The target is the flagellar transcriptional regulator FlhD.

Target sequence: MDTQDIVSEISELNLTYLMLAQQMLAKDRDAALFRLGISEELADILLTMSPAQIVKLASTNMLLCRFRFDDHAILGLVTQPHRDKGLQQSQMSILLARQAVEQIN

Starting nanobody, numbered sequentially: QVQLQESGGGLVQAGGSLRLSCVASGRLSPKSLTVWFRQAPGKERKFVAAIAGSKTLYAESVKGRFTISRDNAKNTVHLQMNSLKPEDTAVYYCHSYDGLYEESYWGKGTQVTVSS

Folding the sequences together gives this model.
Amino acid sequence: MDTQDIVSEISELNLTYLMLAQQMLAKDRDAALFRLGISEELADILLTMSPAQIVKLASTNMLLCRFRFDDHAILGLVTQPHRDKGLQQSQMSILLARQAVEQIN
Amino acid sequence: QVQLQESGGGLVQAGGSLRLSCVASGRLSPKSLTVWFRQAPGKERKFVAAIAGSKTLYAESVKGRFTISRDNAKNTVHLQMNSLKPEDTAVYYCHSYDGLYEESYWGKGTQVTVSS
Repeated sequence: MDTQDIVSEISELNLTYLMLAQQMLAKDRDAALFRLGISEELADILLTMSPAQIVKLASTNMLLCRFRFDDHAILGLVTQPHRDKGLQQSQMSILLARQAVEQIN
Repeated sequence: QVQLQESGGGLVQAGGSLRLSCVASGRLSPKSLTVWFRQAPGKERKFVAAIAGSKTLYAESVKGRFTISRDNAKNTVHLQMNSLKPEDTAVYYCHSYDGLYEESYWGKGTQVTVSS
């Protein structure tokens, strides 16, 4: 995969992310805020973006979404051997609910 | 050097169909974000449709009537325009942004005229 292909895949992922985020916010704002981990101010901007604005933002050569896990303990739960998959998902949901809402910028 | 060339425009009756093509040459990736814009006389260019990889997005005014698609083997993006209306009359431009070199590329445009 060359650099041009990487940049193109970033654009596709950004477009997919922005369209999904807008759909989620339109359907259930409070649930979307929790699942996206974004501020209310950013959510209001995303919800009102036109298709042209979405495409322009998606065309950046940087991923718009960020890795949400920044705690080694959370990643350790996912990668530990011998743990029940269902239990790991429950523990991860609890830990994520305790994290502060991530500000995008 | 990157070049974009539109084709497929013409005169068509309302309710008819046209298929536009945008052929890219040079180092531009076939997967690049490609956008169709249109510009009626005396008006601003307006967004019509975009494709990035397999993901597509449409202006509300054309949703359900226009379909954007890509042929990676030929490095060509198509805009299938069905159920055409007089208000679709415009010069149609394809546009691609090269994020690696931060450069925009525009075709010269192709005229679409829809008569009532």

All structures and binding effects here are model predictions, and experiments could show otherwise.

G53N/S54K/L100Y ranks worse than the starting design, which remains the template. Originally, binder Ser54 hydrogen-bonds to target Glu12 and binder Leu100 rests against target Thr3. The mutant cannot be placed reliably, so its contacts are unknown. Losing the serine hydroxyl is one possible cost.

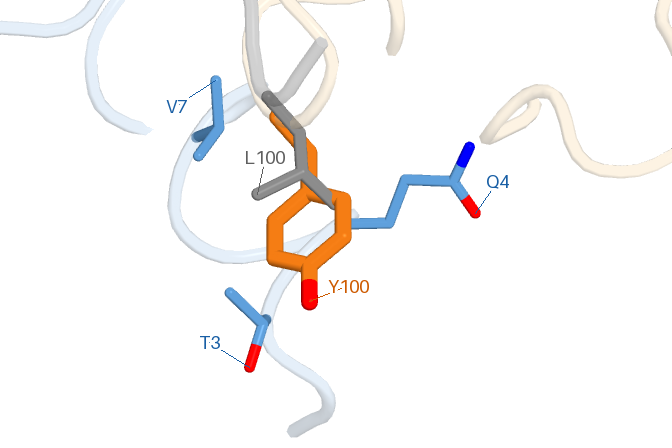
L100Y near target Thr3, Gln4 and Val7, with the old side chain gray, the new one orange and target residues blue. Only one of the repeated predictions is pictured each time, with dashes for its possible hydrogen bonds; only those that persist from model to model count as bonds in the text.

P30S/K55R/L100Y ranks about level with the template and is not kept. Arg55 preserves lysine's contacts with target Leu15, Thr16 and Met19 and adds a hydrogen bond to Thr16. The larger Tyr100 extends from target Thr3 to Gln4 and Val7, while Ser30 only grazes target Asp5. Binder Ser32 loses its backbone hydrogen bond to target Ser8, perhaps offsetting the gains.

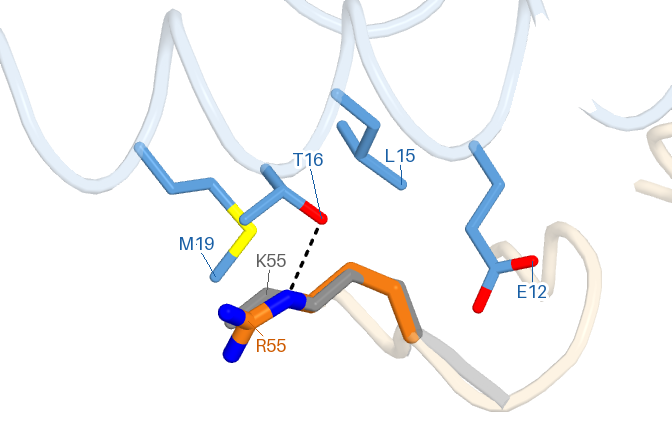
K55R beside target Glu12, Leu15, Thr16 and Met19.

G53K/T56R/Y97N ranks better and becomes the template. In CDR2, Gly53 hardly reached target Glu12, but Lys53 lies along Glu9 and Glu12, with a salt bridge to the former and a backbone hydrogen bond to the latter. Binder Lys55 also gains a backbone bond to Glu12. Asn97 hydrogen-bonds to target Ser59, and position 56 remains peripheral.

A positive charge beside two glutamates is the likeliest benefit, though it is not tested alone. The gain comes despite CDR1 losing its polar links to target Asp5, Ser8 and Glu9.

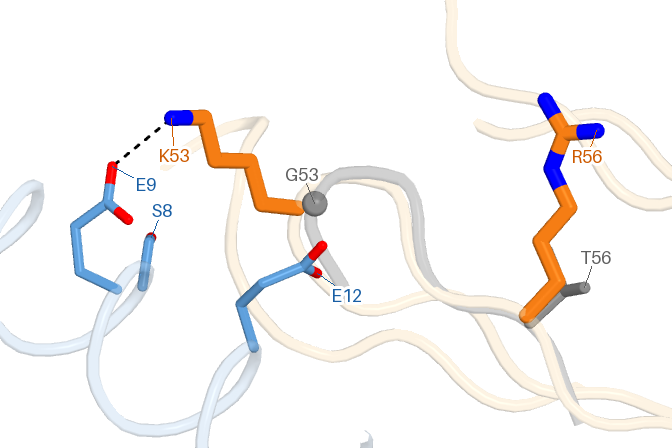
G53K and T56R, with target Ser8, Glu9 and Glu12.

K53N/N97Y/L100Y ranks far worse. No dependable complex emerges, but neutral asparagine cannot reproduce the salt bridge from binder Lys53 to target Glu9. That makes it a suspect, although the CDR3 tyrosines could also contribute.

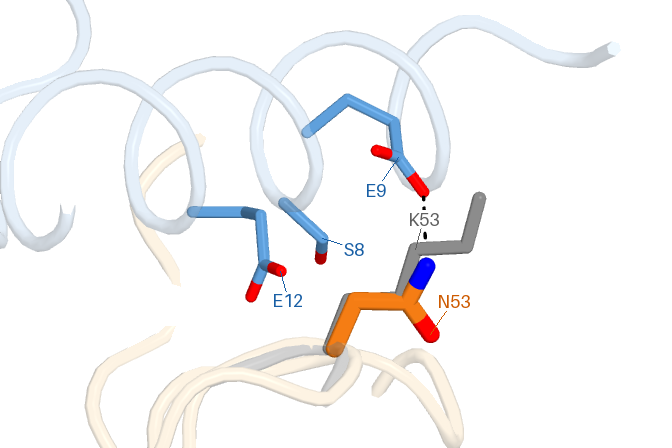
K53N near target Ser8, Glu9 and Glu12.

With L28I/K55R/R56T, the ranking is essentially unchanged and the template stays. Arg55 repeats lysine's backbone bond to target Glu12 and its contacts with Leu15, Thr16 and Met19. Ile28 gives up a faint touch on target Gln4, and Thr56 skims Met19 as arginine did. Arg56 therefore looks dispensable.

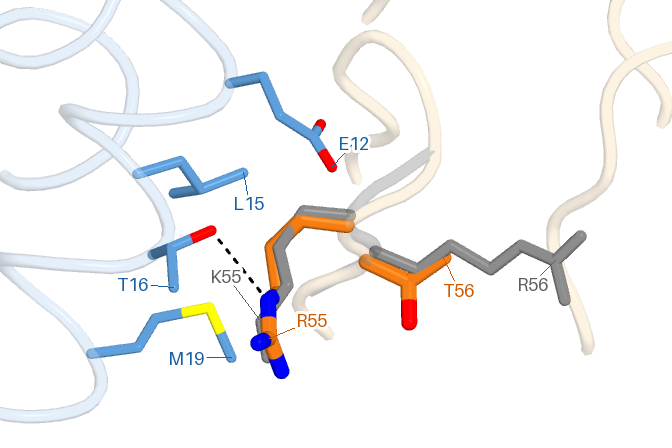
K55R and R56T, with target Glu12, Leu15, Thr16 and Met19.

R27N/S32Q/L57Y comes out much worse. Binder Leu57 touches target Met19 and Pro51, and tyrosine spreads further, onto Leu15, Ile54 and Val55. Meanwhile, Asn27 loses arginine's backbone bond to target Gln4, and Gln32 only brushes Val7 and Ser8. The lost bond or a poorly accommodated ring might be responsible, but broader contact evidently guarantees nothing.

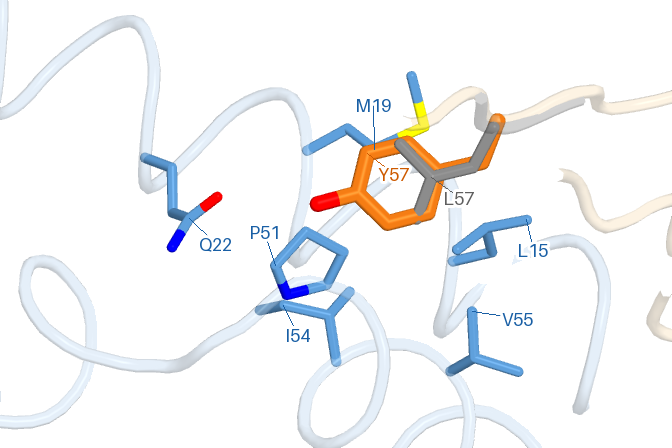
L57Y among target Leu15, Met19, Gln22, Pro51, Ile54 and Val55.

L33S/A52S/L100G also ranks far worse, leaving the binding position uncertain. In the template, binder Leu33 covers target Val55, Ala58 and Ser59, Ala52 sits against target Glu12, and Leu100 is marginal. Serine at 33 probably removes useful hydrophobic contact, while glycine may loosen CDR3.

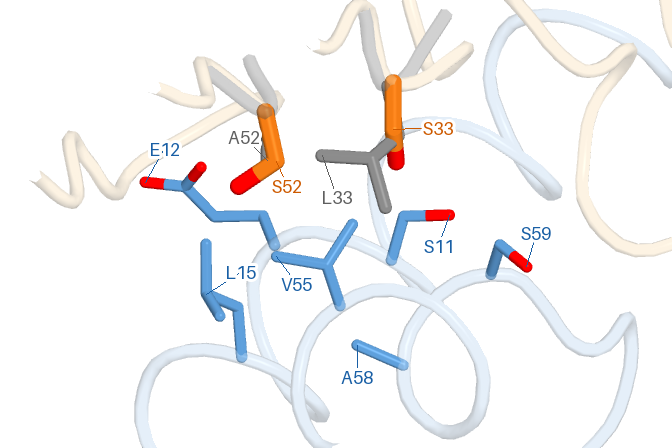
L33S and A52S laid onto the template's pose, near target Ser11, Glu12, Leu15, Val55, Ala58 and Ser59.

S32T/A50E/L100F falls well below the template, without a trustworthy arrangement. Binder Ser32 and Leu100 contribute little direct contact, whereas Ala50 meets target Val55. Putting a carboxylate against that nonpolar side chain is plausibly the main cost.

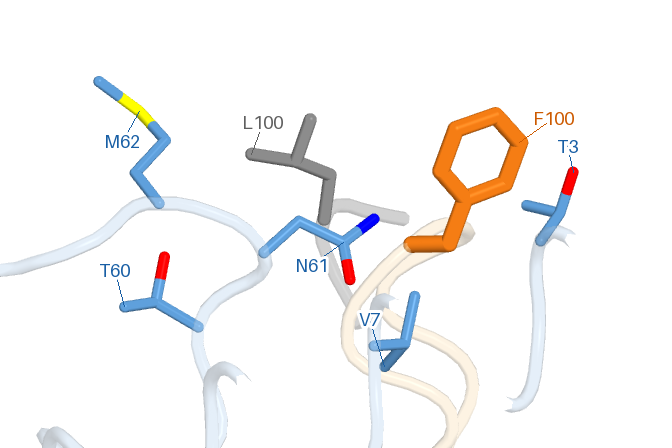
L100F laid onto the template's pose, near target Thr3, Val7, Thr60, Asn61 and Met62.

L33W/A52W/L100Q ranks far worse as well. The docking is too uncertain to read contacts from. Tryptophan is much bulkier than the binder leucine facing target Val55 or the alanine facing Glu12, so crowding is a reasonable guess.

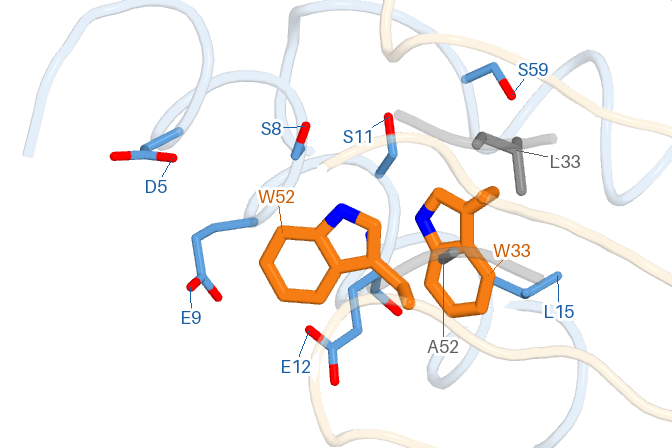
L33W and A52W, with target Asp5, Ser8, Glu9, Ser11, Glu12, Leu15 and Ser59.

For L28Y/A52I/S54N, the ranking is again much worse and the pose unresolved. Binder Leu28 is peripheral, but Ala52 and Ser54 both engage target Glu12. A branched isoleucine and a longer amide could disturb the close approach their hydrogen-bonded loop seems to need.

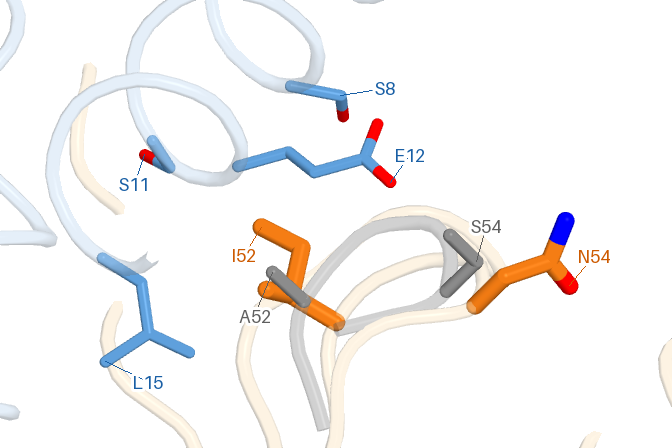
A52I and S54N near target Ser8, Ser11, Glu12 and Leu15.

S32D/A52Y/N97W ranks far below the template, with no reliable placement. It puts large rings where binder Ala52 met target Glu12 and Asn97 bonded to Ser59. It also adds negative charge near target Ser8, on an already acidic helix. Any of these might hurt.

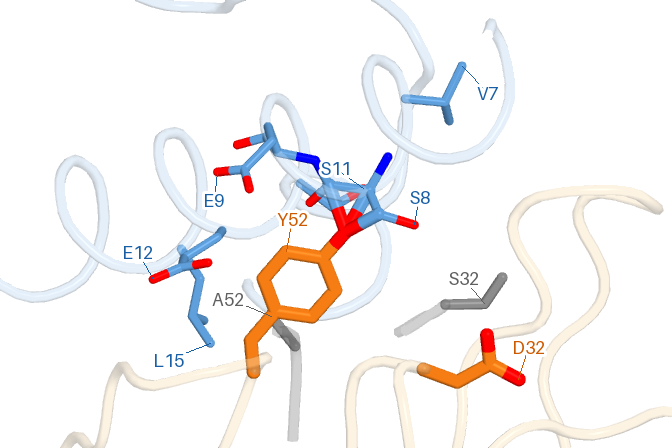
A52Y and S32D, with target Val7, Ser8, Glu9, Ser11, Glu12 and Leu15.

A50P/K53R/G99S is far worse in rank and yields no convincing complex. Arginine retains the charge facing target Glu9. However, proline may distort the binder strand opposite target Val55, and serine restricts the backbone near target Ser59 and Asn61. This says little about Arg53 alone.

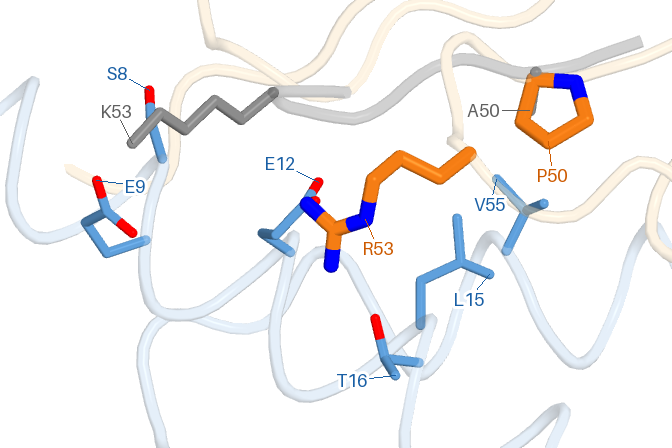
K53R and A50P laid onto the template's pose, with target Ser8, Glu9, Glu12, Leu15, Thr16 and Val55.

L28F/K55R/L57F ranks much worse, and the interface shifts. Phe57 leaves target Pro51 for Leu15 and Thr16 while keeping Met19. Arg55 bonds to Thr16 but loses Leu15 and Met19, and Phe28 makes no lasting contact. Binder Leu33 moves from target Val55 and Ser59 to Leu15, and binder Arg27 loses its bond to Gln4. Since Arg55 was tolerated before, the ring at 57 is a likelier cause.

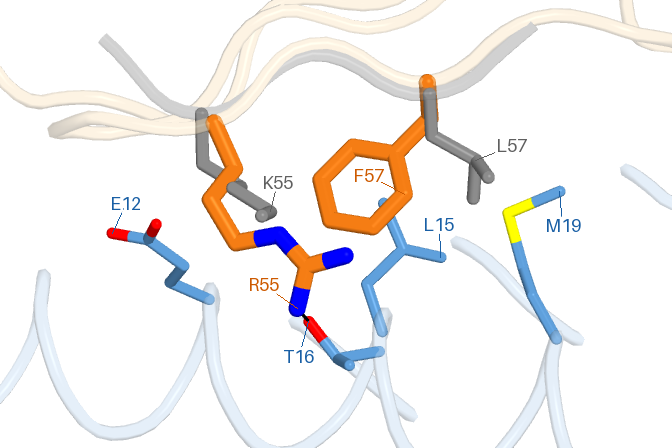
L57F and K55R near target Glu12, Leu15, Thr16 and Met19, with the old binder laid onto the new pose.

L33F/A52S/K53P lands far lower, with its geometry undetermined. Proline removes the binder's salt bridge to target Glu9 and constrains CDR2 beside Glu12. The contacts opposite target Val55 and Glu12 are altered too, through positions 33 and 52, so blame cannot be assigned.

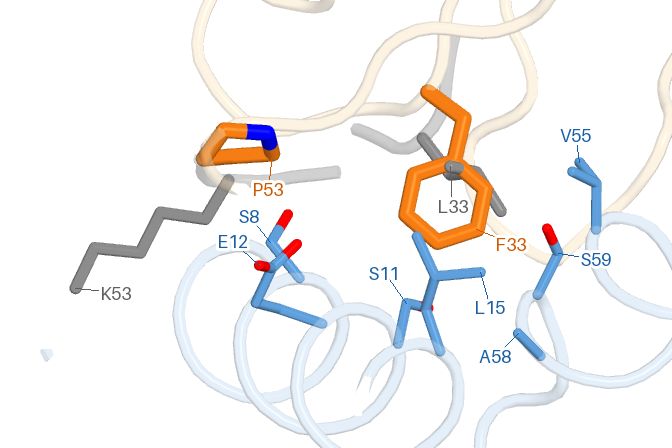
L33F and K53P, with target Ser8, Ser11, Glu12, Leu15, Val55, Ala58 and Ser59.

S29K/S32A/A52I ranks far worse and cannot be docked with confidence. Both binder serines made only glancing contact, around target Gln4 and Ser8. Suspicion therefore falls again on replacing Ala52 against target Glu12.

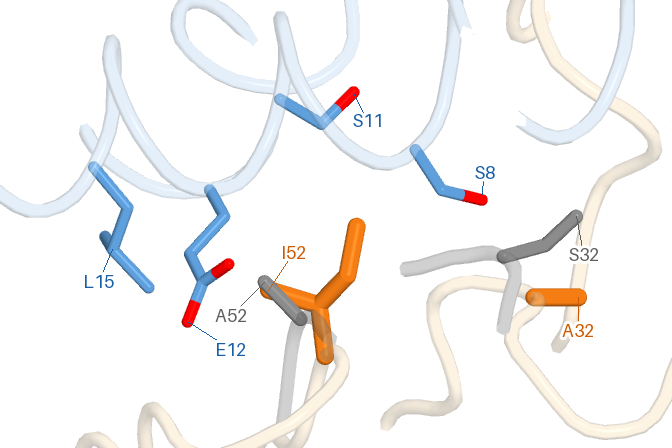
A52I and S32A near target Ser8, Ser11, Glu12 and Leu15.

S29Y/K53E/S54Y drops far down the ranking. Tyr29 gains contact with target Gln4, Asp5 and Ser8, including a hydrogen bond to Asp5, while binder Arg27 loses its bond to Gln4. Glu53 replaces the salt bridge with a like charge beside target Glu9. Tyr54 keeps the backbone bond to Glu12 but loses serine's side-chain bond. The damage in CDR2 apparently outweighs the added contact.

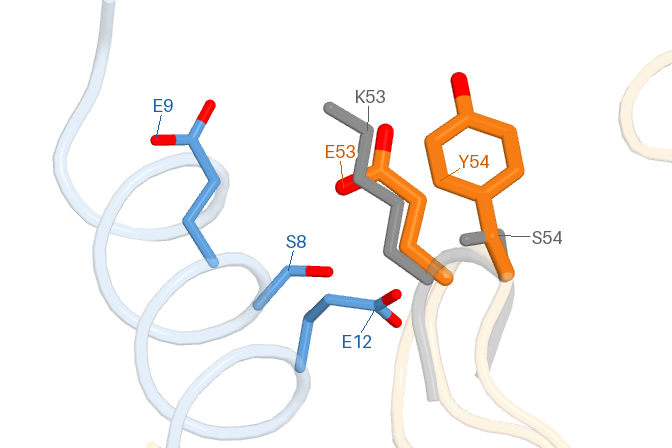
K53E and S54Y facing target Ser8, Glu9 and Glu12.

R56T/N97Y/L100Y ranks better and takes over as the template. Positions 56 and 97 revert to their starting residues, with Thr56 still peripheral and Tyr97 touching target Ser59 without asparagine's hydrogen bond. Leu100 only skimmed target Asn61, whereas Tyr100 lays its broad ring against Thr3 and Gln4. Binder Glu102 gains a hydrogen bond to Asn61, though Arg27 loses its bond to Gln4.

The same tyrosines appeared in K53N/N97Y/L100Y. Given how little position 56 seems to matter, that earlier drop probably reflects losing Lys53.

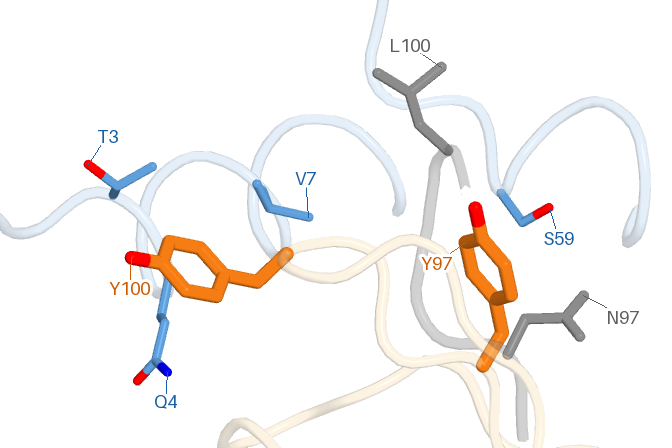
L100Y and N97Y near target Thr3, Gln4, Val7 and Ser59, with the old binder laid onto the new pose.

K53N/S54K/E102L ranks far worse than this template. Asn53 hydrogen-bonds to target Glu12 but abandons Glu9. Lys54 retains only the backbone bond to Glu12, so moving the positive charge along by one residue does not appear to compensate. Leu102 touches target Asn61 without hydrogen bonding, and binder Leu57 loses contact with target Ile54.

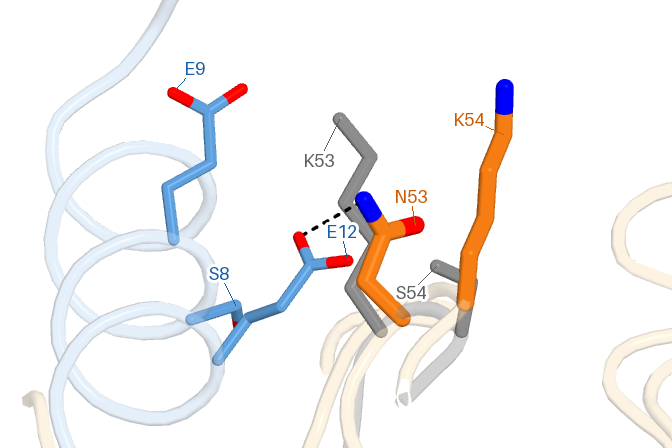
K53N and S54K, with target Ser8, Glu9 and Glu12.

A52L/K55V/E102W ranks much worse, with no credible pose. Leucine adds bulk against target Glu12, valine probably lacks lysine's reach across Leu15, Thr16 and Met19, and tryptophan removes the carboxylate that bonded to Asn61. Their separate effects are unknown.

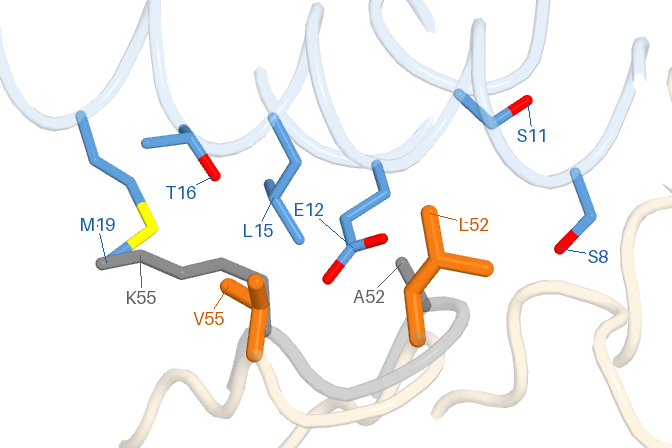
K55V and A52L near target Ser8, Ser11, Glu12, Leu15, Thr16 and Met19.

The best design is the template produced by R56T/N97Y/L100Y, which differs from the start only by G53K/L100Y. It ranks far better than the starting nanobody, and its predicted interface is moderately confident.

Final sequence: QVQLQESGGGLVQAGGSLRLSCVASGRLSPKSLTVWFRQAPGKERKFVAAIAKSKTLYAESVKGRFTISRDNAKNTVHLQMNSLKPEDTAVYYCHSYDGYYEESYWGKGTQVTVSS

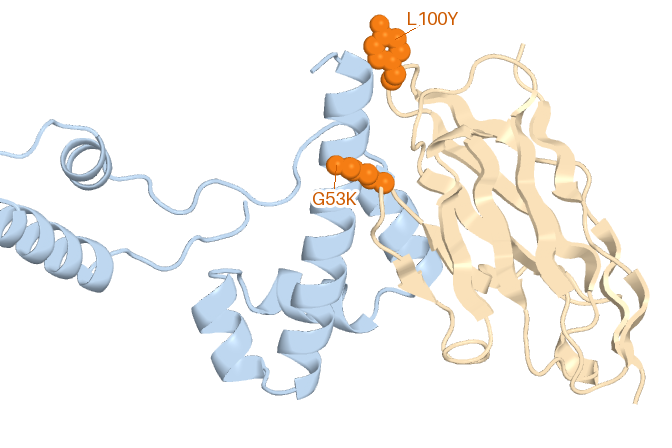
The final complex, with FlhD pale blue, the nanobody pale orange and side chains that differ from the start as orange spheres.

The predictions favor a CDR2 fitted closely to FlhD's acidic helix. That means lysine at binder position 53 for target Glu9, serine at 54 to hydrogen-bond with Glu12, and alanine at 52. At 55, a long lysine or arginine can span target Leu15, Thr16 and Met19.

Nearby, they favor retaining the binder's nonpolar Leu33, Phe47 and Ala50 around target Val55, and Leu57 against Met19, Pro51 and Ile54. In CDR3, the preferred combination has Tyr97 at target Ser59, Tyr100 at Thr3 and Gln4, and Gly99 and Glu102 hydrogen-bonding to Asn61.

The modelled results argue against replacing binder Ala52 or Leu33, removing or reversing the charge at 53, enlarging Ser54, or putting an aromatic ring at 57. Because the mutations always came in groups, these preferences are inferences rather than isolated effects.